Nanobody variants against a Streptomyces ATP-binding protein

A tryptophan on a helix is the landmark of this site on the target, an ATP-binding protein from Streptomyces. Alanines, a leucine, arginines and aspartates lie nearby. The binder is a nanobody of 118 residues.

Target sequence: MSPSPRAALCPVPEEPAPGPNPHPAPYPKRRSGNRLALSLTLPGDPRSAAIARAVVTAALHAHGLASYTWPAAQIASELVAVNATLTPQRDLYLSLRHREDALRLLVWDQHPDHAGPGATELCAQRRRRALWLLAAVVDDWGGEWGVCRASAPHCGYKSWVVMPR

Starting design: EVQLVESGGGLVQPGRSLTLSCAASGFTVSDEAMGWYRQAPGKQRELVAAIFGSDTFYADSVKGRFTISRDNAKNSIYLQMNSLRPEDTALYYCARINTEYGGNHSVWGQGTQVTVSS

Predicted starting complex, target first:
Amino acid sequence: MSPSPRAALCPVPEEPAPGPNPHPAPYPKRRSGNRLALSLTLPGDPRSAAIARAVVTAALHAHGLASYTWPAAQIASELVAVNATLTPQRDLYLSLRHREDALRLLVWDQHPDHAGPGATELCAQRRRRALWLLAAVVDDWGGEWGVCRASAPHCGYKSWVVMPR
Amino acid sequence: EVQLVESGGGLVQPGRSLTLSCAASGFTVSDEAMGWYRQAPGKQRELVAAIFGSDTFYADSVKGRFTISRDNAKNSIYLQMNSLRPEDTALYYCARINTEYGGNHSVWGQGTQVTVSS
């Protein structure tokens, strides 16, 4: 089989030459201006918690969601710090989204598979206990949170938060 | 029945100290995450300090000035508040913090007023 066509970059339309456009075309329909979707990969080390806090704070301000700033920054810091501690030396995937009037945060930690289902559940419970501070912040807001296994074929755990408003 | 009763609030001058107490009944405080929240008029309630096992948390605005502690024999938690400032004026609540997904909600006391003014 020849090299996969998916390995080649897709051709993109040639962009018009950059230039001033004092009369931009009217949009045929208003796009949502408040939709936030941010994803990043962080090293599994303690410094990543501060980076996550800074990035989440900046993203919230840029999207006019400043009322979330304190609880979301604290939650992001806790999600990253706890998962970096429990799954050291593996990259963390962080997702921040705002849609349907709720802020959603998730960290996937890539912990290796355990030898048996008892150890798998114990590791999930250790994460839930370690996230006790996150639980306090989320409960005060009136949100939801949890820890679940990543779906096959991925390993590890997803720690997630939903904060409505 | 789970109950939390706060005490120790009052009127104090800036720079002085207060100790808040929270007596719990209906559960064992050493088994739970416990915290102190505060709410000033017109502001959102905020978590001030929390304790779970040997772990503690302090809000940045009180770190170094406030200390949370637990006395298991009295089934109580405390908040030592030093170097009080007018911005510490608030109604202070003791809480058992819900740490379980889908479990019980946090339980709150009725609060004790702390007023810091000249």
């Amino acid at each position: 089989m020849s090299p996969s066509p998916r390995a080649a970059l897709c051709p993109v339309p040639e962009e018009p030459a950059p230039g001033p456009n004092p009369h931009p075309a009217p949009y045929p329909k208003r796009r949502s201006g408040n939709r936030l979707a941010l994803s990043l990969t962080l090293p599994g080390d303690p410094r990543s918690a501060a980076i996550a806090r800074a990035v989440v704070t900046a993203a919230l301000h840029a999207h006019g969601l400043a009322s979330y700033t304190w609880p979301a920054a604290q939650i992001a810091s806790e999600l990253v710090a706890v998962n970096a501690t429990l799954t050291p030396q593996r990259d963390l995937y962080l997702s921040l989204r705002h849609r349907e009037d709720a802020l959603r945060l998730l960290v996937w930690d890539q912990h290796p598979d355990h030898a048996g289902p008892g150890a798998t559940e114990l590791c999930a419970q250790r994460r839930r206990r370690a996230l006790w501070l996150l639980a306090a912040v989320v409960d005060d807001w009136g949100g939801e949170w949890g820890v679940c296994r990543a779906s096959a074929p991925h390993c590890g755990y997803k720690s997630w938060v939903v904060m409505p408003r | 029945e789970v109950q939390l009763v706060e005490s120790g609030g009052g009127l104090v001058q800036p720079g002085r100290s207060l100790t808040l107490s929270c007596a719990a009944s209906g559960f064992t405080v050493s088994d739970e995450a416990m915290g102190w929240y505060r709410q000033a008029p017109g502001k959102q309630r905020e978590l001030v300090a929390a304790i779970f096992g040997s772990d503690t948390f302090y809000a940045d605005s009180v770190k170094g000035r406030f200390t949370i502690s637990r006395d298991n024999a009295k089934n109580s938690i405390y908040l030592q508040m030093n170097s009080l400032r007018p911005e510490d004026t608030a109604l202070y609540y003791c809480a058992r913090i819900n740490t379980e997904y889908g479990g019980n909600h946090s339980v709150w006391g009725q609060g004790t007023q702390v007023t810091v003014s000249s």

Every structure and outcome here comes from computation, and none from measurement. Residues are numbered sequentially along each chain, without an antibody numbering scheme. Each round makes a mutation in the reference, the best design so far, which is initially the starting design.

Round 1. Problem: Binder Ser106, in CDR3, hydrogen bonds to target Asp139. Is the serine 106 to glutamate variant predicted to be a stronger binder? Solution: No, it is predicted to be weaker, and the reference stays. Glu106 cannot be placed reliably, but bringing a negative charge toward Asp139 plausibly causes repulsion.

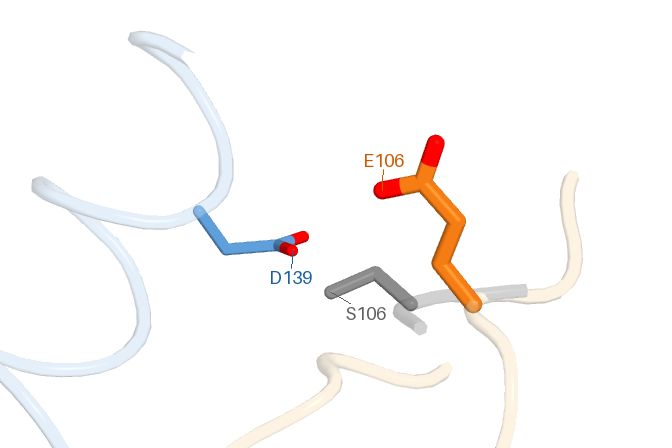
Serine 106 to glutamate beside target Asp139, with the old side chain gray, the new one orange and target residues blue. Dashes in these pictures mark polar contacts in a single prediction; the text goes by what most predictions agree on, which may be fewer bonds.

Round 2. Problem: Binder Thr99, in CDR3, rests against target Trp132 and Ala135. Indicate whether threonine 99 to leucine raises, lowers or preserves predicted binding. Solution: It raises it greatly, and this variant becomes the reference. Leu99 lies against Trp132, while binder Ile97 picks up the Ala135 contact. A longer, wholly nonpolar side chain probably suits the indole ring better.

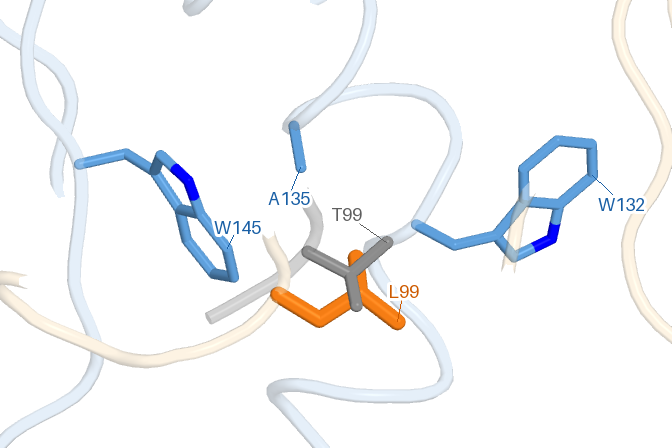
Threonine 99 to leucine, with target Trp132, Ala135 and Trp145.

Round 3. Problem: Binder Ser106 now hydrogen bonds to target Asp139 through both side chain and backbone. Does serine 106 to valine reduce predicted binding? Solution: Yes, it reduces it, so serine stays. Val106 touches Asp139 without either bond, and binder Arg45 loses its salt bridge to target Asp140. The missing hydroxyl is a likely cause.

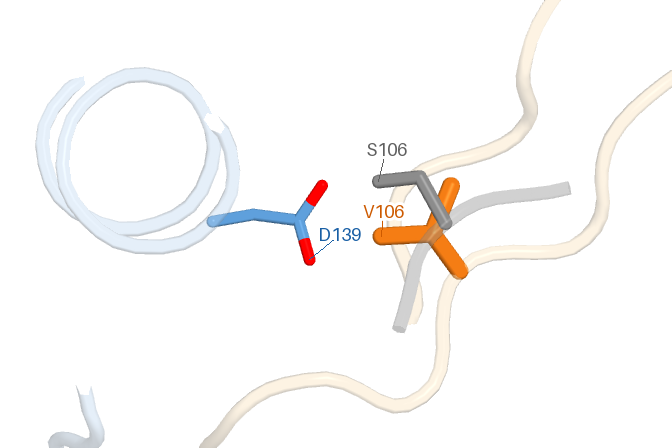
Serine 106 to valine, with target Asp139.

Round 4. Problem: Binder Leu99 contacts target Trp132. Does leucine 99 to isoleucine leave the target bound more firmly in the model than the reference does? Solution: No, less firmly, by prediction, and leucine is kept. Ile99 meets Trp132 and Ala135, but binder Ile97 loses Ala135, and binder Tyr37 loses its hydrogen bond to the backbone of target Ala136. Branching nearer the backbone may disturb these neighbors.

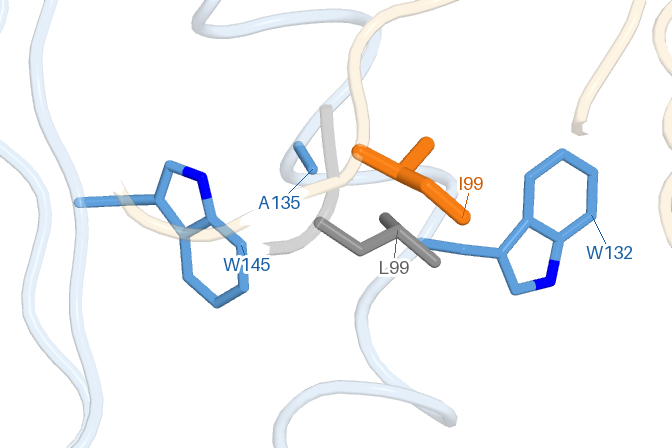
Leucine 99 to isoleucine, with target Trp132, Ala135 and Trp145.

Round 5. Problem: Binder Phe57, in CDR2, sits against target Leu133. What would you expect from phenylalanine 57 to leucine? Solution: Expect much weaker binding, most likely, so the reference stands. The modelled position of Leu57 is too uncertain to assign contacts. Greasiness alone may not replace the broad, flat ring.

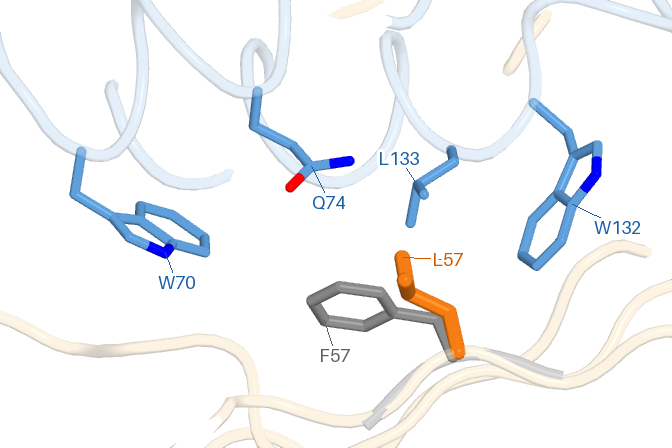
Phenylalanine 57 to leucine, laid onto the earlier design's pose, with target Trp70, Gln74, Trp132 and Leu133.

Round 6. Problem: Binder His105, in CDR3, only grazes target Asp139. Is the histidine 105 to arginine variant predicted to be a stronger binder? Solution: No, it is predicted to bind about as well, and is not carried forward. Arg105 finds no lasting partner on the target, which suggests that this position contributes little.

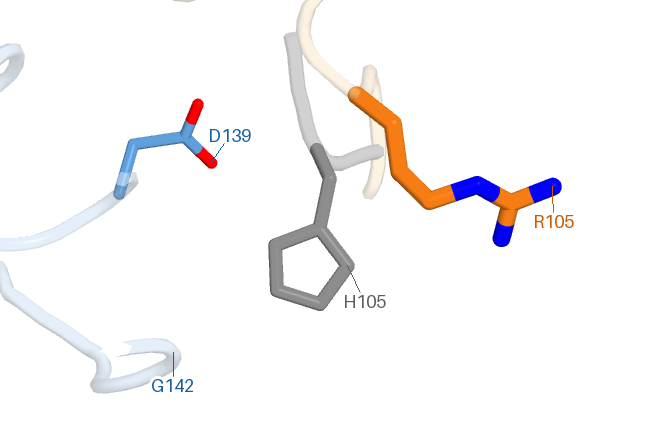
Histidine 105 to arginine, with target Asp139 and Gly142.

Round 7. Problem: Binder Asn98, in CDR3, brushes target Ala135 and Trp145. Indicate whether asparagine 98 to arginine raises, lowers or preserves predicted binding. Solution: It roughly preserves it, and the reference is unchanged. Arg98 hydrogen bonds to the backbone of target Gly143, but the binder shifts and its Ala33 leaves target Trp132. Gain and loss may cancel.

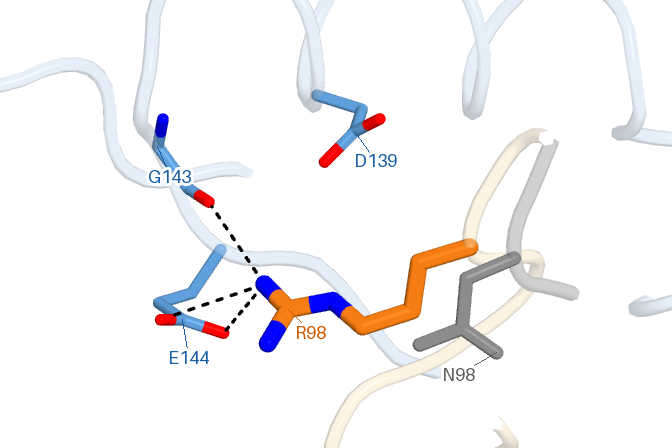
Asparagine 98 to arginine, with target Asp139, Gly143 and Glu144.

Round 8. Problem: Binder Phe52, in CDR2, lies against target Arg129 and Trp132. Does phenylalanine 52 to arginine reduce predicted binding? Solution: Yes, it reduces it, and the mutation is dropped. Arg52 keeps both contacts and adds a hydrogen bond to the Arg129 backbone, but two positive charges now sit close together. Repulsion and loss of the ring probably outweigh the new bond.

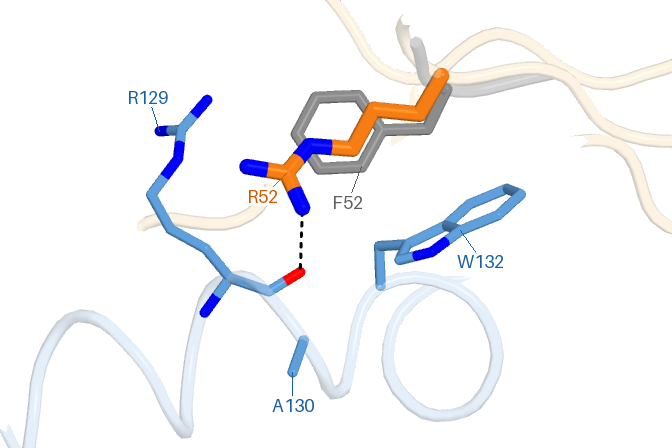
Phenylalanine 52 to arginine, with target Arg129, Ala130 and Trp132.

Round 9. Problem: Binder Leu99 leans on target Trp132. Does leucine 99 to proline leave the target bound more firmly in the model? Solution: No, the predicted hold is far less firm, and leucine remains. No dependable placement emerges for Pro99. Proline is short, restricts the backbone and lacks an amide hydrogen, so it may distort CDR3.

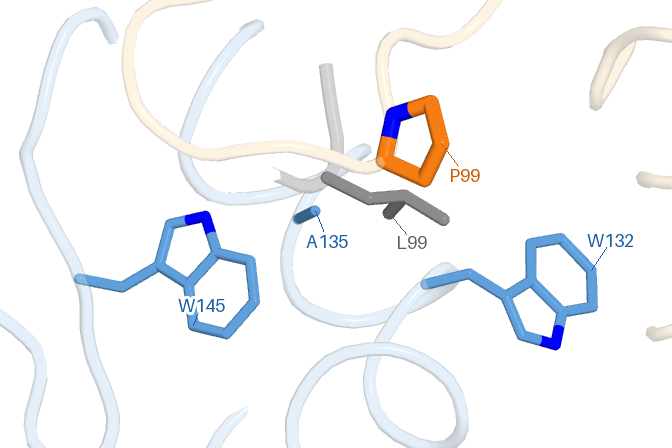
Leucine 99 to proline, with target Trp132, Ala135 and Trp145.

Round 10. Problem: Binder Phe57 makes a nonpolar contact with target Leu133. What would you expect from phenylalanine 57 to isoleucine? Solution: Expect far weaker binding, probably, so phenylalanine stays. Like leucine, isoleucine cannot be positioned with confidence here. Together the two suggest a need for the ring's size or shape.

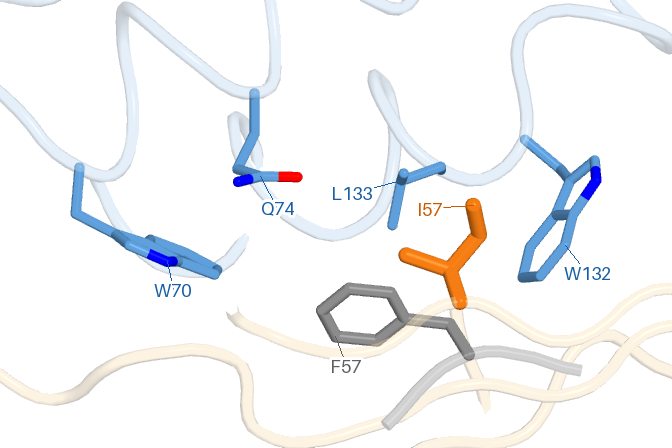
Phenylalanine 57 to isoleucine, with target Trp70, Gln74, Trp132 and Leu133.

Round 11. Problem: Binder Tyr101, in CDR3, rests on target Gly146. Is the tyrosine 101 to arginine variant predicted to be a stronger binder? Solution: Yes, it is predicted to be stronger, and becomes the reference. Arg101 has no persistent target contact, but hydrogen bonds appear elsewhere: the backbone of binder Asp31 to target Arg129, binder Arg45 to the backbone of target Asp139, and the backbone of binder Leu47 to target Asp140. The binder may settle better overall, though contacts at position 101 do not explain the gain.

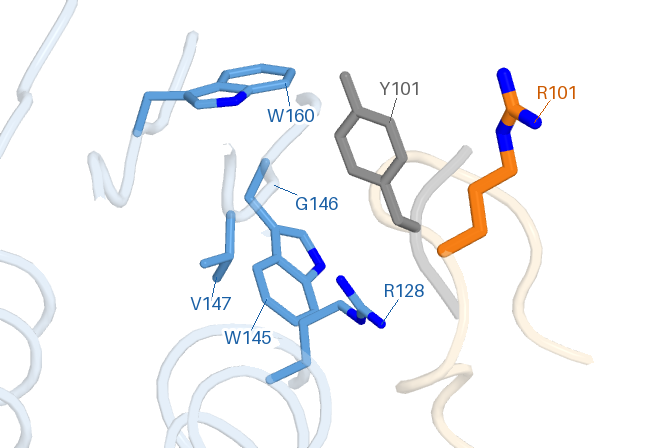
Tyrosine 101 to arginine, with target Arg128, Trp145, Gly146, Val147 and Trp160.

Round 12. Problem: Binder Asn104, in CDR3, lightly touches target Asp139 and Gly143. Indicate whether asparagine 104 to threonine raises, lowers or preserves predicted binding. Solution: It lowers it, so asparagine is retained. Thr104 skims only Asp139, and binder Arg45 loses its hydrogen bond to that residue's backbone. The effect may be indirect, through the shape of the loop.

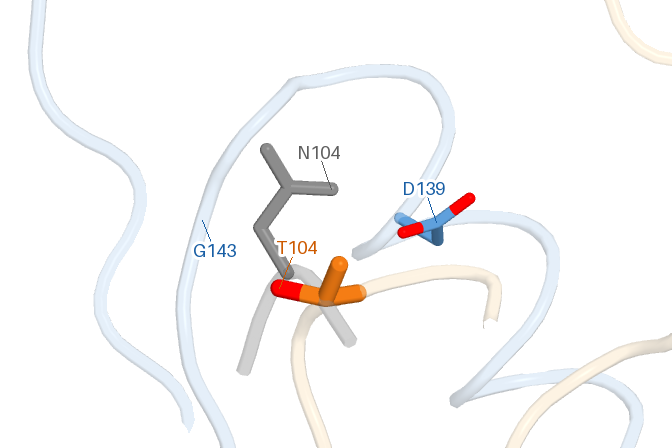
Asparagine 104 to threonine, with target Asp139 and Gly143.

Round 13. Problem: Binder Phe52 still meets target Arg129 and Trp132. Does phenylalanine 52 to leucine reduce predicted binding? Solution: Yes, it reduces it, and the reference holds. Leu52 reaches both partners, but binder Phe57 loses a contact with target Trp70. Since neutral leucine and charged arginine both fall short, the aromatic ring itself probably matters.

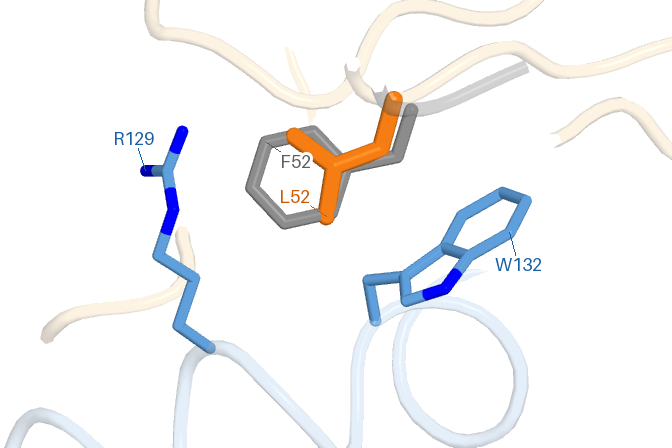
Phenylalanine 52 to leucine, with target Arg129 and Trp132.

Round 14. Problem: Binder Ser106 offers its hydroxyl to target Asp139. Does serine 106 to tyrosine leave the target bound more firmly in the model? Solution: No, far less firmly, as computed, and serine stays. Tyr106 makes no stable target contact, binder Arg45 loses its bond to the Asp139 backbone, and binder Phe57 parts from target Trp70. Tyrosine has a hydroxyl too, but is probably too bulky to put it where serine does.

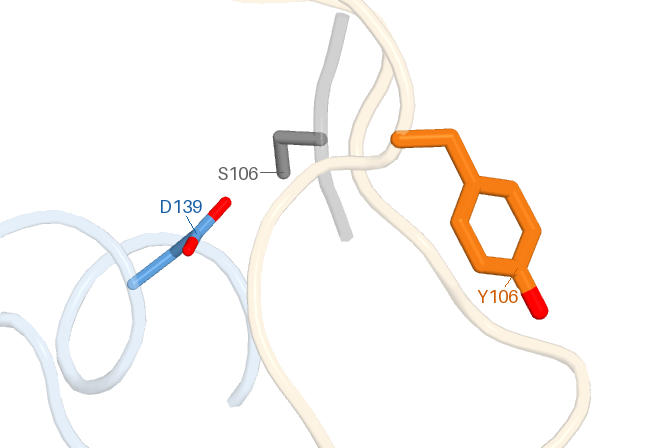
Serine 106 to tyrosine, with target Asp139.

Round 15. Problem: Binder Ala50, in CDR2, touches target Trp132. What would you expect from alanine 50 to valine? Solution: Expect stronger binding, probably, and this variant becomes the reference. Val50 stays against Trp132. Binder Phe57 trades target Trp70 for Trp132, binder Leu47 comes to rest on target Asp140, and binder Ala33 leaves Trp132. The extra methyl groups likely fill space beside the indole.

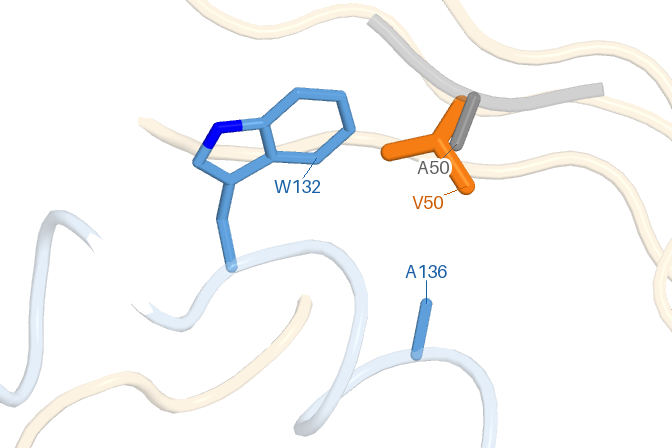
Alanine 50 to valine, with target Trp132 and Ala136.

The best design overall combines threonine 99 to leucine, tyrosine 101 to arginine and alanine 50 to valine. It is predicted to bind far better than the start, and its interface is modelled with confidence.

Final design: EVQLVESGGGLVQPGRSLTLSCAASGFTVSDEAMGWYRQAPGKQRELVAVIFGSDTFYADSVKGRFTISRDNAKNSIYLQMNSLRPEDTALYYCARINLERGGNHSVWGQGTQVTVSS

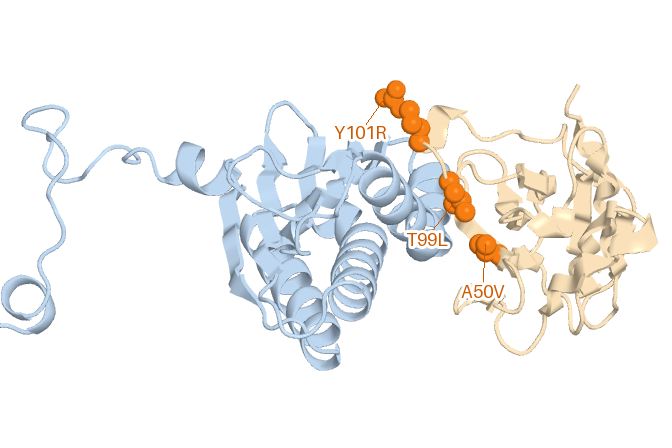
The whole final complex, with the target pale blue, the binder pale orange and side chains that differ from the start as orange spheres.

The predictions favor a nonpolar cradle around target Trp132, formed on the binder by valine at 50, leucine at 99 and phenylalanines at 52 and 57, with Ile97 covering target Ala135 and Ala136. They also favor polar partners for the target's aspartates: a small hydroxyl at binder position 106 for Asp139, and framework Arg45 for Asp140. Framework Tyr37 adds a hydrogen bond to the backbone of target Ala136, and the backbones of binder Glu46 and Leu47 bond to Asp140.

At the binder's periphery, the predictions prefer arginine to tyrosine at 101 and asparagine to threonine at 104, while arginine at 98 or 105 changes little. They argue against giving up the rings at 52 and 57, against isoleucine or proline at 99, and against an acidic, nonpolar or bulky side chain at 106.